# Substitutions in a nanobody modelled against Ferp_1096

A proline, flanked by an arginine and a glutamate, marks a short charged loop on the UPF0248 protein Ferp_1096 from Archaeoglobales. This loop and the strand that follows it form the site for a 125-residue nanobody (VHH). All structures here are computed rather than measured, so every effect on binding is a prediction.

The target sequence, which may be one domain of the protein, is: MRKYSLRDLINKVIWHPELDRKKLEIRFIDRPEGVSAIRGDEIEEVGHKFVFAHVPIPYHRIVEVRYDGKVIWRKGEKVDLSRI

The starting nanobody is: DVQLVESGGGLVQPGGSLRLSCAASGRTISTDTMGWFRQAPGKAREFVVAINKYGDTLDAVSLEGRFTISRDNAKNTVYLQINSLRPEDTAVYYCASRRTKGGRITSGRDLYDYWGQGTLVTVSS

Backbone model:
């Protein structure tokens, strides 16, 4: 039985030919404070430990992922690739 | 000089609605991330809602979607629609802008570059 990571979810949206990375949104705890959001077309690299979008965003700071306005993952949930 | 000027504040009854405006001068804000914050007496300035150049928005979860930001780039202006007003919404409301290369939206007040002087909203009890 295969488990999927948040990296797998983000990579699916970015590279899948029928999905639009401009519809991906990542919300994360930012520094020095607050929550920030980026759109998937801001992502330059999906690394093993972080997403790079001008600065590194570690996966442990990501709290929510949305596609086309719909939440597809929240921190604490299993990643479910069938939802996109 | 960059100036952000809020207007539209005033006294309103609970359950009412209000539309605030923020007119910018000295800079075209069409590519900025624009945000609204508020500060009640004796409290820290808190995030309300923001919008990026693409029209994507980020709002404070605690405000339950009662606050809607919009922008009119032709008028170099952003708006805040406040619905279902409560006495707890009494505060000075501030417009802020963040110069950014990308479309990152943030609730972090220290990341905003320019601030208005604020407009007072008073909700009667």
């Amino acid at each position: 039985m295969r488990k999927y990571s948040l990296r797998d979810l983000i990579n699916k949206v970015i590279w899948h030919p029928e999905l639009d990375r401009k519809k991906l949104e990542i919300r994360f705890i930012d520094r020095p404070e607050g929550v920030s959001a980026i759109r998937g077309d801001e992502i330059e690299e999906v690394g093993h430990k972080f997403v790079f979008a001008h600065v590194p965003i570690p996966y442990h700071r990501i709290v929510e992922v949305r596609y086309d306005g719909k939440v597809i993952w929240r921190k604490g949930e299993k990643v479910d690739l069938s939802r996109i | 000089d960059v100036q952000l000027v809020e207007s539209g504040g005033g006294l309103v009854q609970p359950g009412g609605s209000l539309r605030l405006s923020c007119a910018a001068s000295g800079r075209t804000i069409s590519t900025d991330t624009m945000g609204w914050f508020r500060q009640a007496p004796g409290k820290a300035r808190e995030f309300v809602v923001a919008i990026n150049k693409y029209g994507d928005t980020l709002d404070a979860v605690s405000l339950e979607g009662r606050f809607t930001i919009s922008r009119d780039n032709a008028k170099n202006t952003v708006y805040l629609q406040i619905n279902s007003l409560r006495p707890e919404d009494t505060a000075v409301y501030y417009c802020a802008s963040r110069r950014t290369k990308g479309g990152r939206i943030t609730s972090g007040r220290d990341l905003y570059d320019y601030w208005g002087q604020g407009t007072l909203v008073t909700v009667s009890s």

Numbering is sequential along each chain and follows no antibody scheme. The target's loop spans D30 to G34, with the proline at P32, and its strand continues from V35 to R39.

The starting binder engages mainly through CDR3. Its I105 and S107 pair backbone to backbone with target A37 and V35, while its G103 and T106 hydrogen-bond to target E42 and S36. Binder R104 and R109 form salt bridges with target D30 and E33, respectively. Binder D110 lies near that same E33, and binder L111 rests on target P32. From CDR2, Y54 and L58 lie against target R39 and R27.

Each design alters the reference, meaning the best binder so far, and is compared with it. Substitutions are in CDR3 unless noted.

## R104->Y + G108->D

In the model, R104->Y + G108->D renders the binder plainly less sticky toward the target. In the reference, R104 lies across target F28, S36 and I38 and pairs with D30, while G108 only grazes target E33 and G34. The new design has no reliable pose. Removing a positive charge and adding a negative one near an acidic loop may be unfavorable, but the two effects cannot be separated.

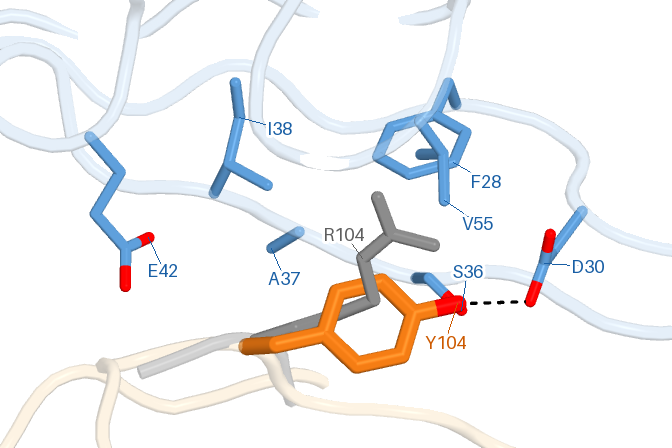
R104->Y is shown with target F28, D30, S36 and I38, with the old side chain in gray, the new one in orange and the target's residues in blue. Each close-up shows one of several predicted models, with close polar atoms joined by dashes; the description keeps to bonds found in a majority of the models.

## D110->F

With D110->F, predicted binding comes out far stronger than for the reference. The aspartate holds a negative charge close to target E33, whereas phenylalanine lies against both P32 and E33. Binder T106 also settles against target S36. The substitution probably relieves repulsion and adds a ring that suits the nonpolar face of the proline. This design becomes the reference.

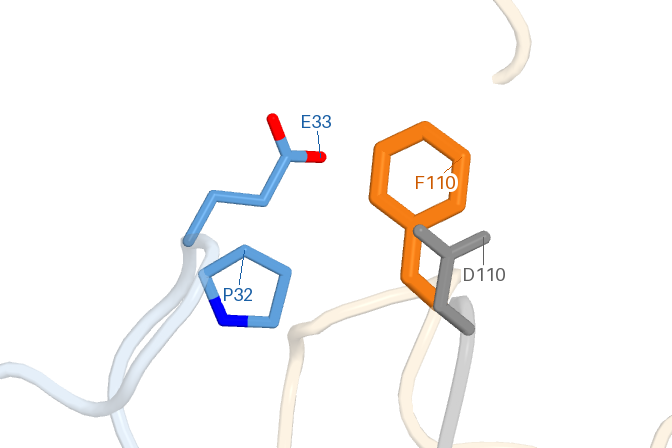
D110->F is shown beside target P32 and E33.

## T106->R

The modelled interaction made by the T106->R design loses much of its strength against the reference. Threonine fits against target S36 and hydrogen-bonds to it, but the arginine design cannot be placed with confidence. A long, charged side chain probably fits poorly between the binder residues that pair with the target's strand.

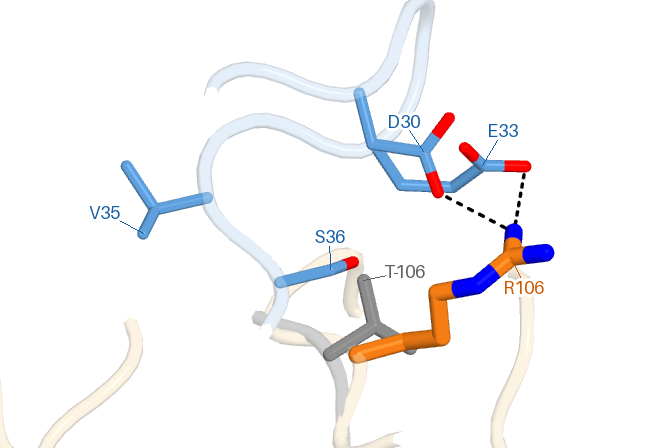
T106->R is shown with target D30, E33, V35 and S36.

## G108->N

The complex between the target and the G108->N design is predicted to hold far less tightly than the reference. Glycine makes only glancing contact with target E33, G34 and V35. The asparagine design has an uncertain pose, so its contacts offer no explanation.

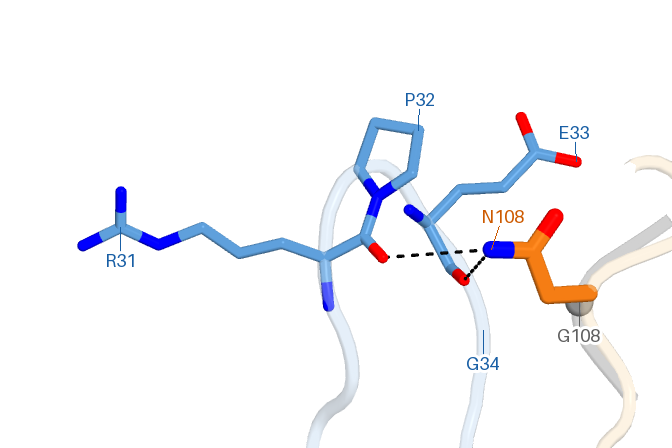
G108->N is shown beside target R31, P32, E33 and G34.

## T106->H + S107->G + L111->P

As computed, T106->H + S107->G + L111->P renders the binder far less sticky. In the reference, T106 bonds to target S36, S107 to the backbone of target V35, and L111 rests on target D30 and P32. No dependable pose emerges after the substitutions. Histidine adds bulk, glycine adds flexibility and proline restricts the backbone, any of which could disturb the strand pairing.

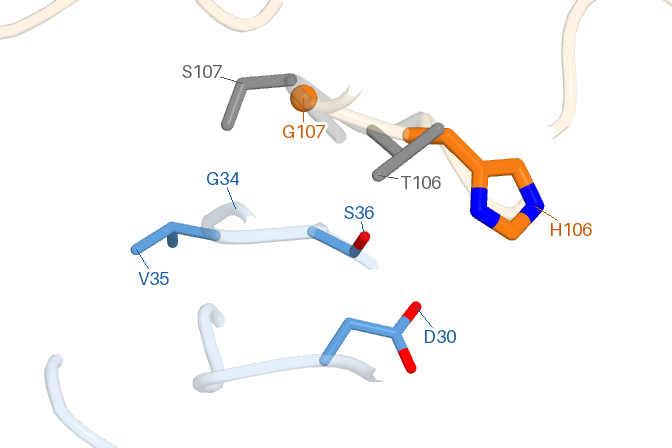
T106->H and S107->G are shown with target D30, G34, V35 and S36.

## G102->S + G108->N

With G102->S + G108->N, binding is expected to be far weaker than for the reference. Both glycines make only marginal contact. Binder S102 now touches target H54, and binder N108 lies against target E33 and hydrogen-bonds to the backbone of R31 and E33. However, binder F110 and L111 leave target P32, and binder T106 no longer packs against target S36. The lost packing may outweigh the new polar contacts.

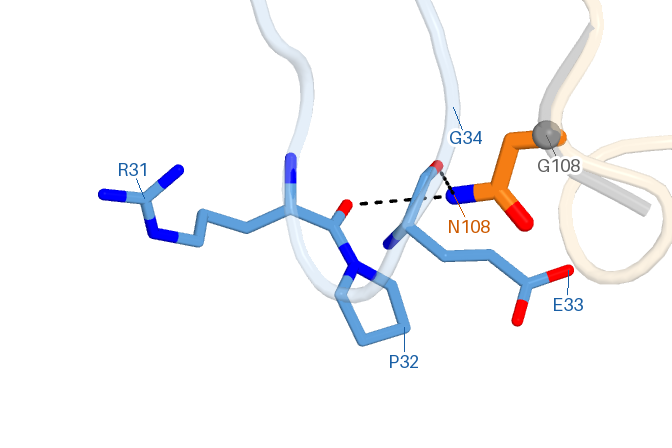
G108->N is shown with the target loop from R31 to G34.

## G108->R

The predicted interaction made by the G108->R design falls far short of the reference. The glycine's slight contact with the target loop gives way to an unresolved pose. Although target D30 and E33 are nearby, arginine may be too large for this spot.

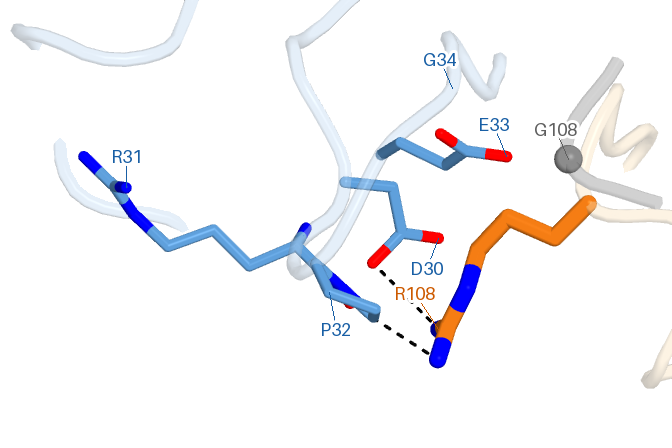
G108->R is shown with the target loop from D30 to G34.

## I105->Y + R109->L

The complex with the I105->Y + R109->L design is modelled as far less tight than the reference. I105 pairs with the backbone of target A37, and R109 forms a salt bridge with target E33. The new design cannot be positioned reliably. Leucine cannot keep that salt bridge, but the tyrosine may also contribute to the loss.

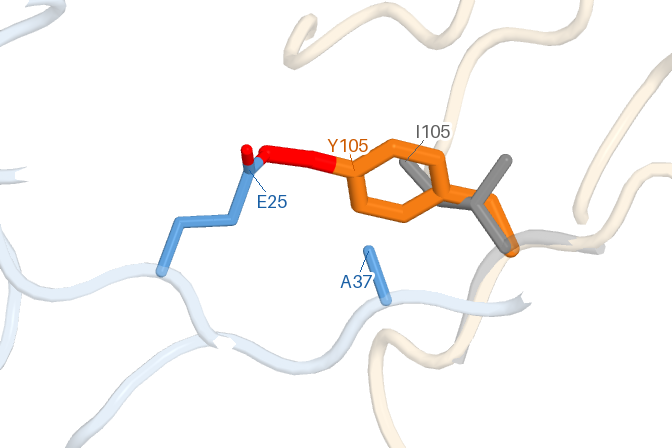
I105->Y is shown beside target E25 and A37.

## F110->I

In the prediction, F110->I renders the binder far less sticky. Phenylalanine covers target P32 and E33, whereas the isoleucine design has no well-defined pose. Both side chains are nonpolar, which suggests that the reach or flat shape of the ring matters beyond the removal of a negative charge.

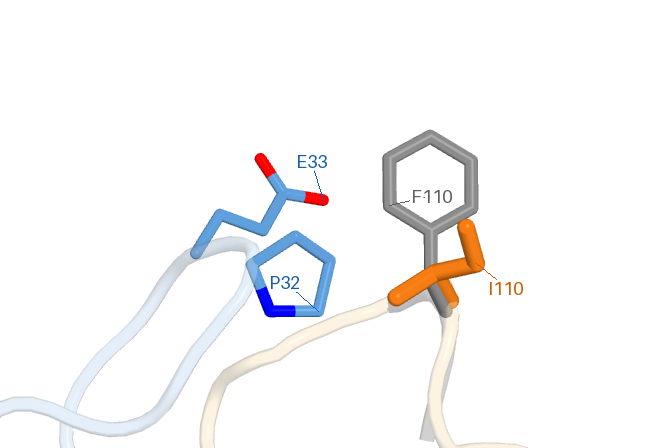
F110->I is shown beside target P32 and E33.

## R104->M

With R104->M, computed binding comes out about equal to the reference. Methionine keeps the contacts with target S36 and I38 but gives up F28 and the salt bridge to D30. Binder L111 also leaves target P32. The salt bridge therefore appears dispensable, perhaps because its benefit barely repays the cost of drawing the charges out of water. The reference keeps R104.

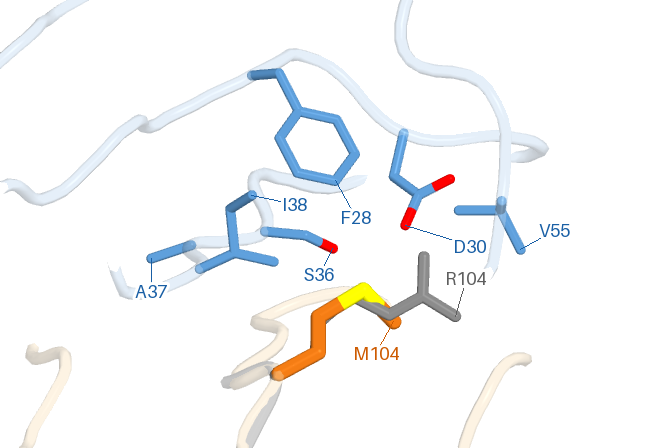
R104->M is shown with target F28, D30, S36 and I38.

## I105->Y

The interaction made by the I105->Y design is predicted to lose considerable strength against the reference. Tyrosine retains the backbone bond to target A37, lies against that residue and adds a hydrogen bond to target E25. These contacts look favorable and do not account for the outcome.

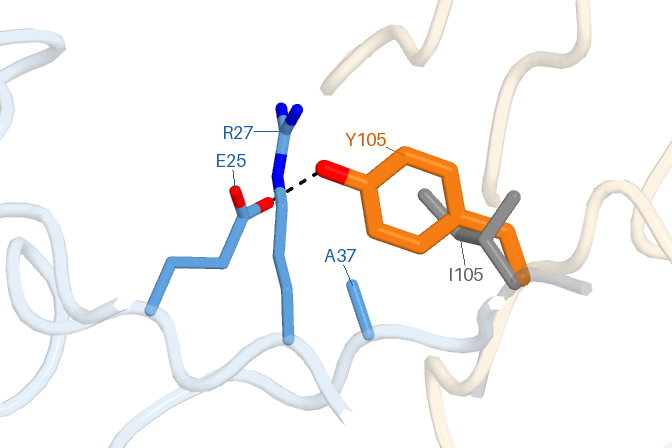
I105->Y is shown with target E25, R27 and A37.

## D56->Y + I105->Y + G108->N

The complex with the D56->Y + I105->Y + G108->N design is expected to hold plainly more tightly than the reference. In CDR2, D56 only brushes target R39, whereas Y56 lies against it, and binder Y54 gives up that contact. Binder Y105 keeps the backbone bond to target A37, hydrogen-bonds to E25 and lies against E25, A37 and R39. Binder N108 rests on target E33 and bonds to the backbone of D30, R31 and E33. Binder T106 gains a bond to the backbone of target V35, while binder L111 leaves target P32.

I105->Y and G108->N each lower predicted binding sharply on their own, so their value depends on context. The tyrosines meeting at target R39 may steady a pose that suits the asparagine, but D56->Y is not tested alone and no single substitution earns the credit. All three pass into the new reference.

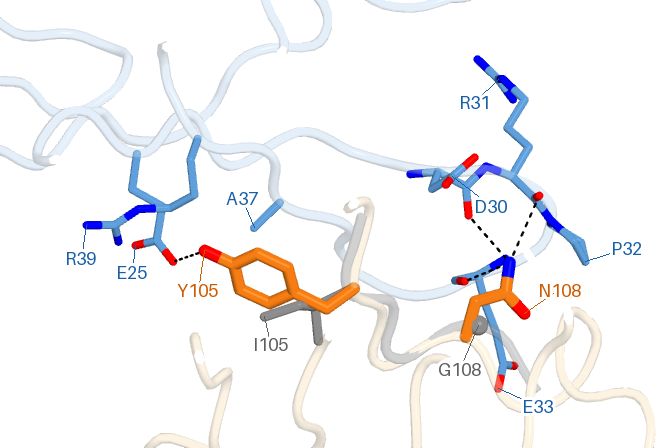
I105->Y and G108->N are shown with target E25, A37, R39 and the loop from D30 to E33.

## R104->I

As modelled, R104->I renders the binder plainly stickier. Isoleucine contacts only target I38, giving up F28, S36 and the salt bridge to D30. A compact nonpolar group may sit against I38 at less cost than a flexible, charged one, although the contacts alone do not explain the gain. I104 is carried forward.

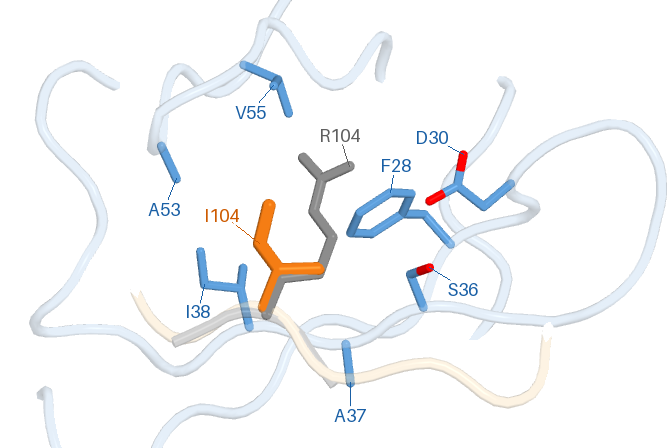
R104->I is shown with target F28, D30, S36 and I38.

## Y54->H + N108->R

With Y54->H + N108->R, predicted binding comes out far weaker than for the reference. Binder Y54, in CDR2, only skims target E42, whereas N108 bonds to the backbone of the target loop. The new pose is uncertain. Arginine at 108 is the likelier cause, given its earlier result alone, but a histidine effect cannot be excluded.

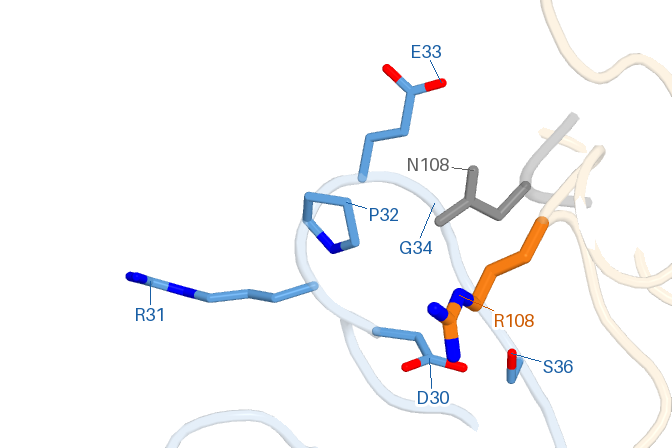
N108->R is shown with the target loop from D30 to G34 and with S36.

## Y56->D + I104->R + Y105->V

The computed interaction made by the Y56->D + I104->R + Y105->V design is far weaker than that of the reference. Binder D56 scarcely reaches target R39. Binder V105 keeps the backbone bond to target A37 but loses the tyrosine's contacts with E25 and R39. Binder R104 recovers target F28, S36 and the D30 salt bridge, and binder Y54 returns to target R39 and bonds to E42. Meanwhile, binder T106 and N108 lose their bonds to the backbone of target V35 and D30, respectively. The result fits the idea that N108 needs the tyrosines' support, though R104 may share the blame.

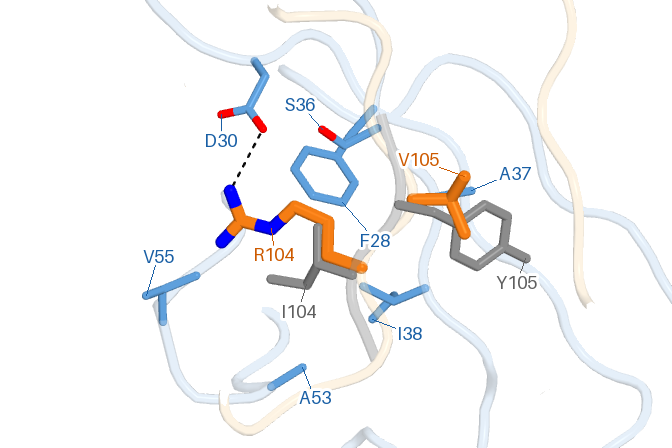
I104->R and Y105->V are shown with target F28, D30, S36, A37 and I38.

## I104->M + L111->R

The complex with the I104->M + L111->R design is predicted to hold plainly more tightly than the reference. Methionine adds contact with target S36 while keeping I38. Leucine makes little contact with the target, whereas R111 forms a salt bridge with D30. Binder N108 now rests on target D30 and bonds to its side chain instead of its backbone. The design thus pairs D30 with a positive charge while keeping position 104 nonpolar, a plausible advantage, although neither substitution is isolated here. Both are carried forward.

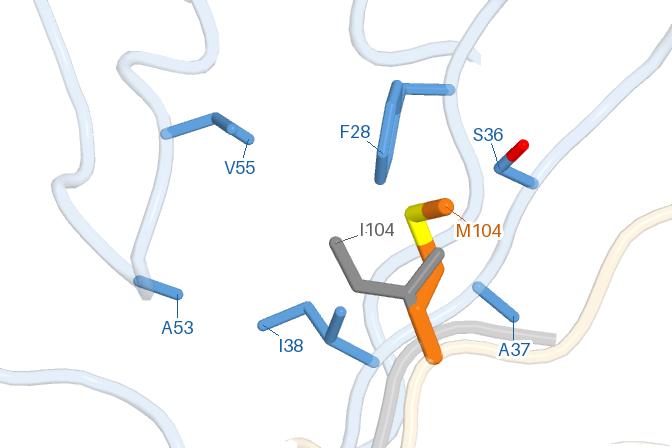
I104->M is shown with target F28, S36, A37 and I38.

## N108->P

In the model, N108->P renders the binder far less sticky. Asparagine lies against target D30 and E33 and bonds to D30 and to the backbone of R31 and E33. The proline design has no trustworthy pose. Proline cannot donate hydrogen bonds and may also distort the binder's loop.

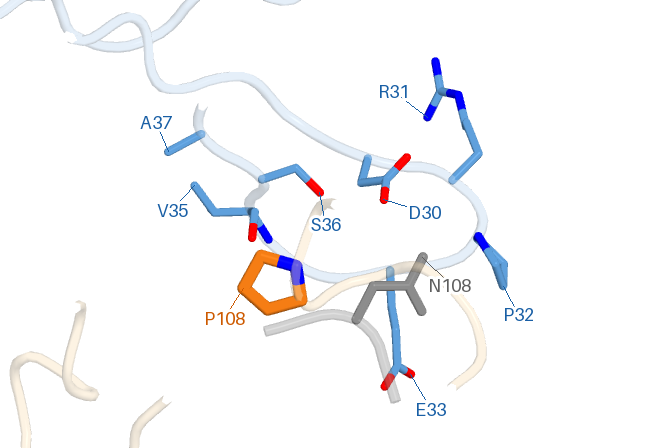
N108->P, laid onto the reference pose, is shown with target D30, R31, P32 and E33.

## The final design

The best design carries D56->Y + R104->M + I105->Y + G108->N + D110->F + L111->R. It has a confidently modelled interface and is predicted to bind far more strongly than the starting nanobody.

Its sequence is: DVQLVESGGGLVQPGGSLRLSCAASGRTISTDTMGWFRQAPGKAREFVVAINKYGYTLDAVSLEGRFTISRDNAKNTVYLQINSLRPEDTAVYYCASRRTKGGMYTSNRFRYDYWGQGTLVTVSS

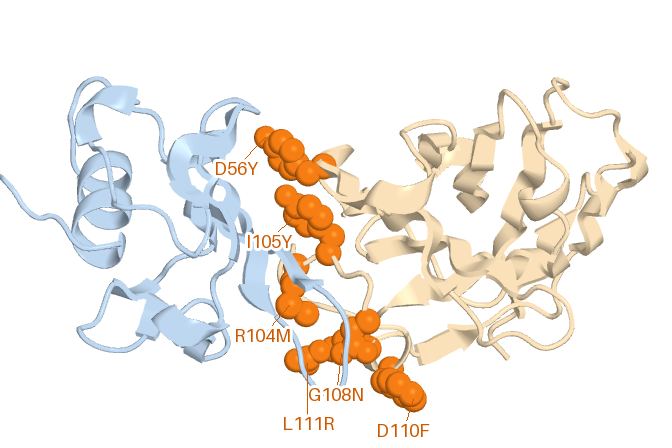
The whole final complex is shown with the target in pale blue, the binder in pale orange and the side chains that differ from the start as orange spheres.

## What the predictions favor

CDR3 positions 103 to 111 carry most of the interface. The predictions favor keeping the backbone pairing of binder 105 and 107 with target A37 and V35, with a small polar threonine at 106 facing target S36. At binder 104, methionine or isoleucine suits target I38, and a salt bridge appears unnecessary.

At the target loop, they favor an aromatic ring at binder 110, over P32 and E33. The best design also pairs target E33 and D30 with arginines at binder 109 and 111, though neither arginine is tested in isolation. Tyrosines at binder 56 and 105, around target R39 and E25, are favored as a set with a hydrogen-bonding asparagine at 108.

The substitutions to avoid, on these predictions, are aspartate or isoleucine at binder 110, arginine at 106, and arginine or proline at 108. Y105 and N108 are also disfavored when introduced singly, so added contacts are best judged with the whole interface in view.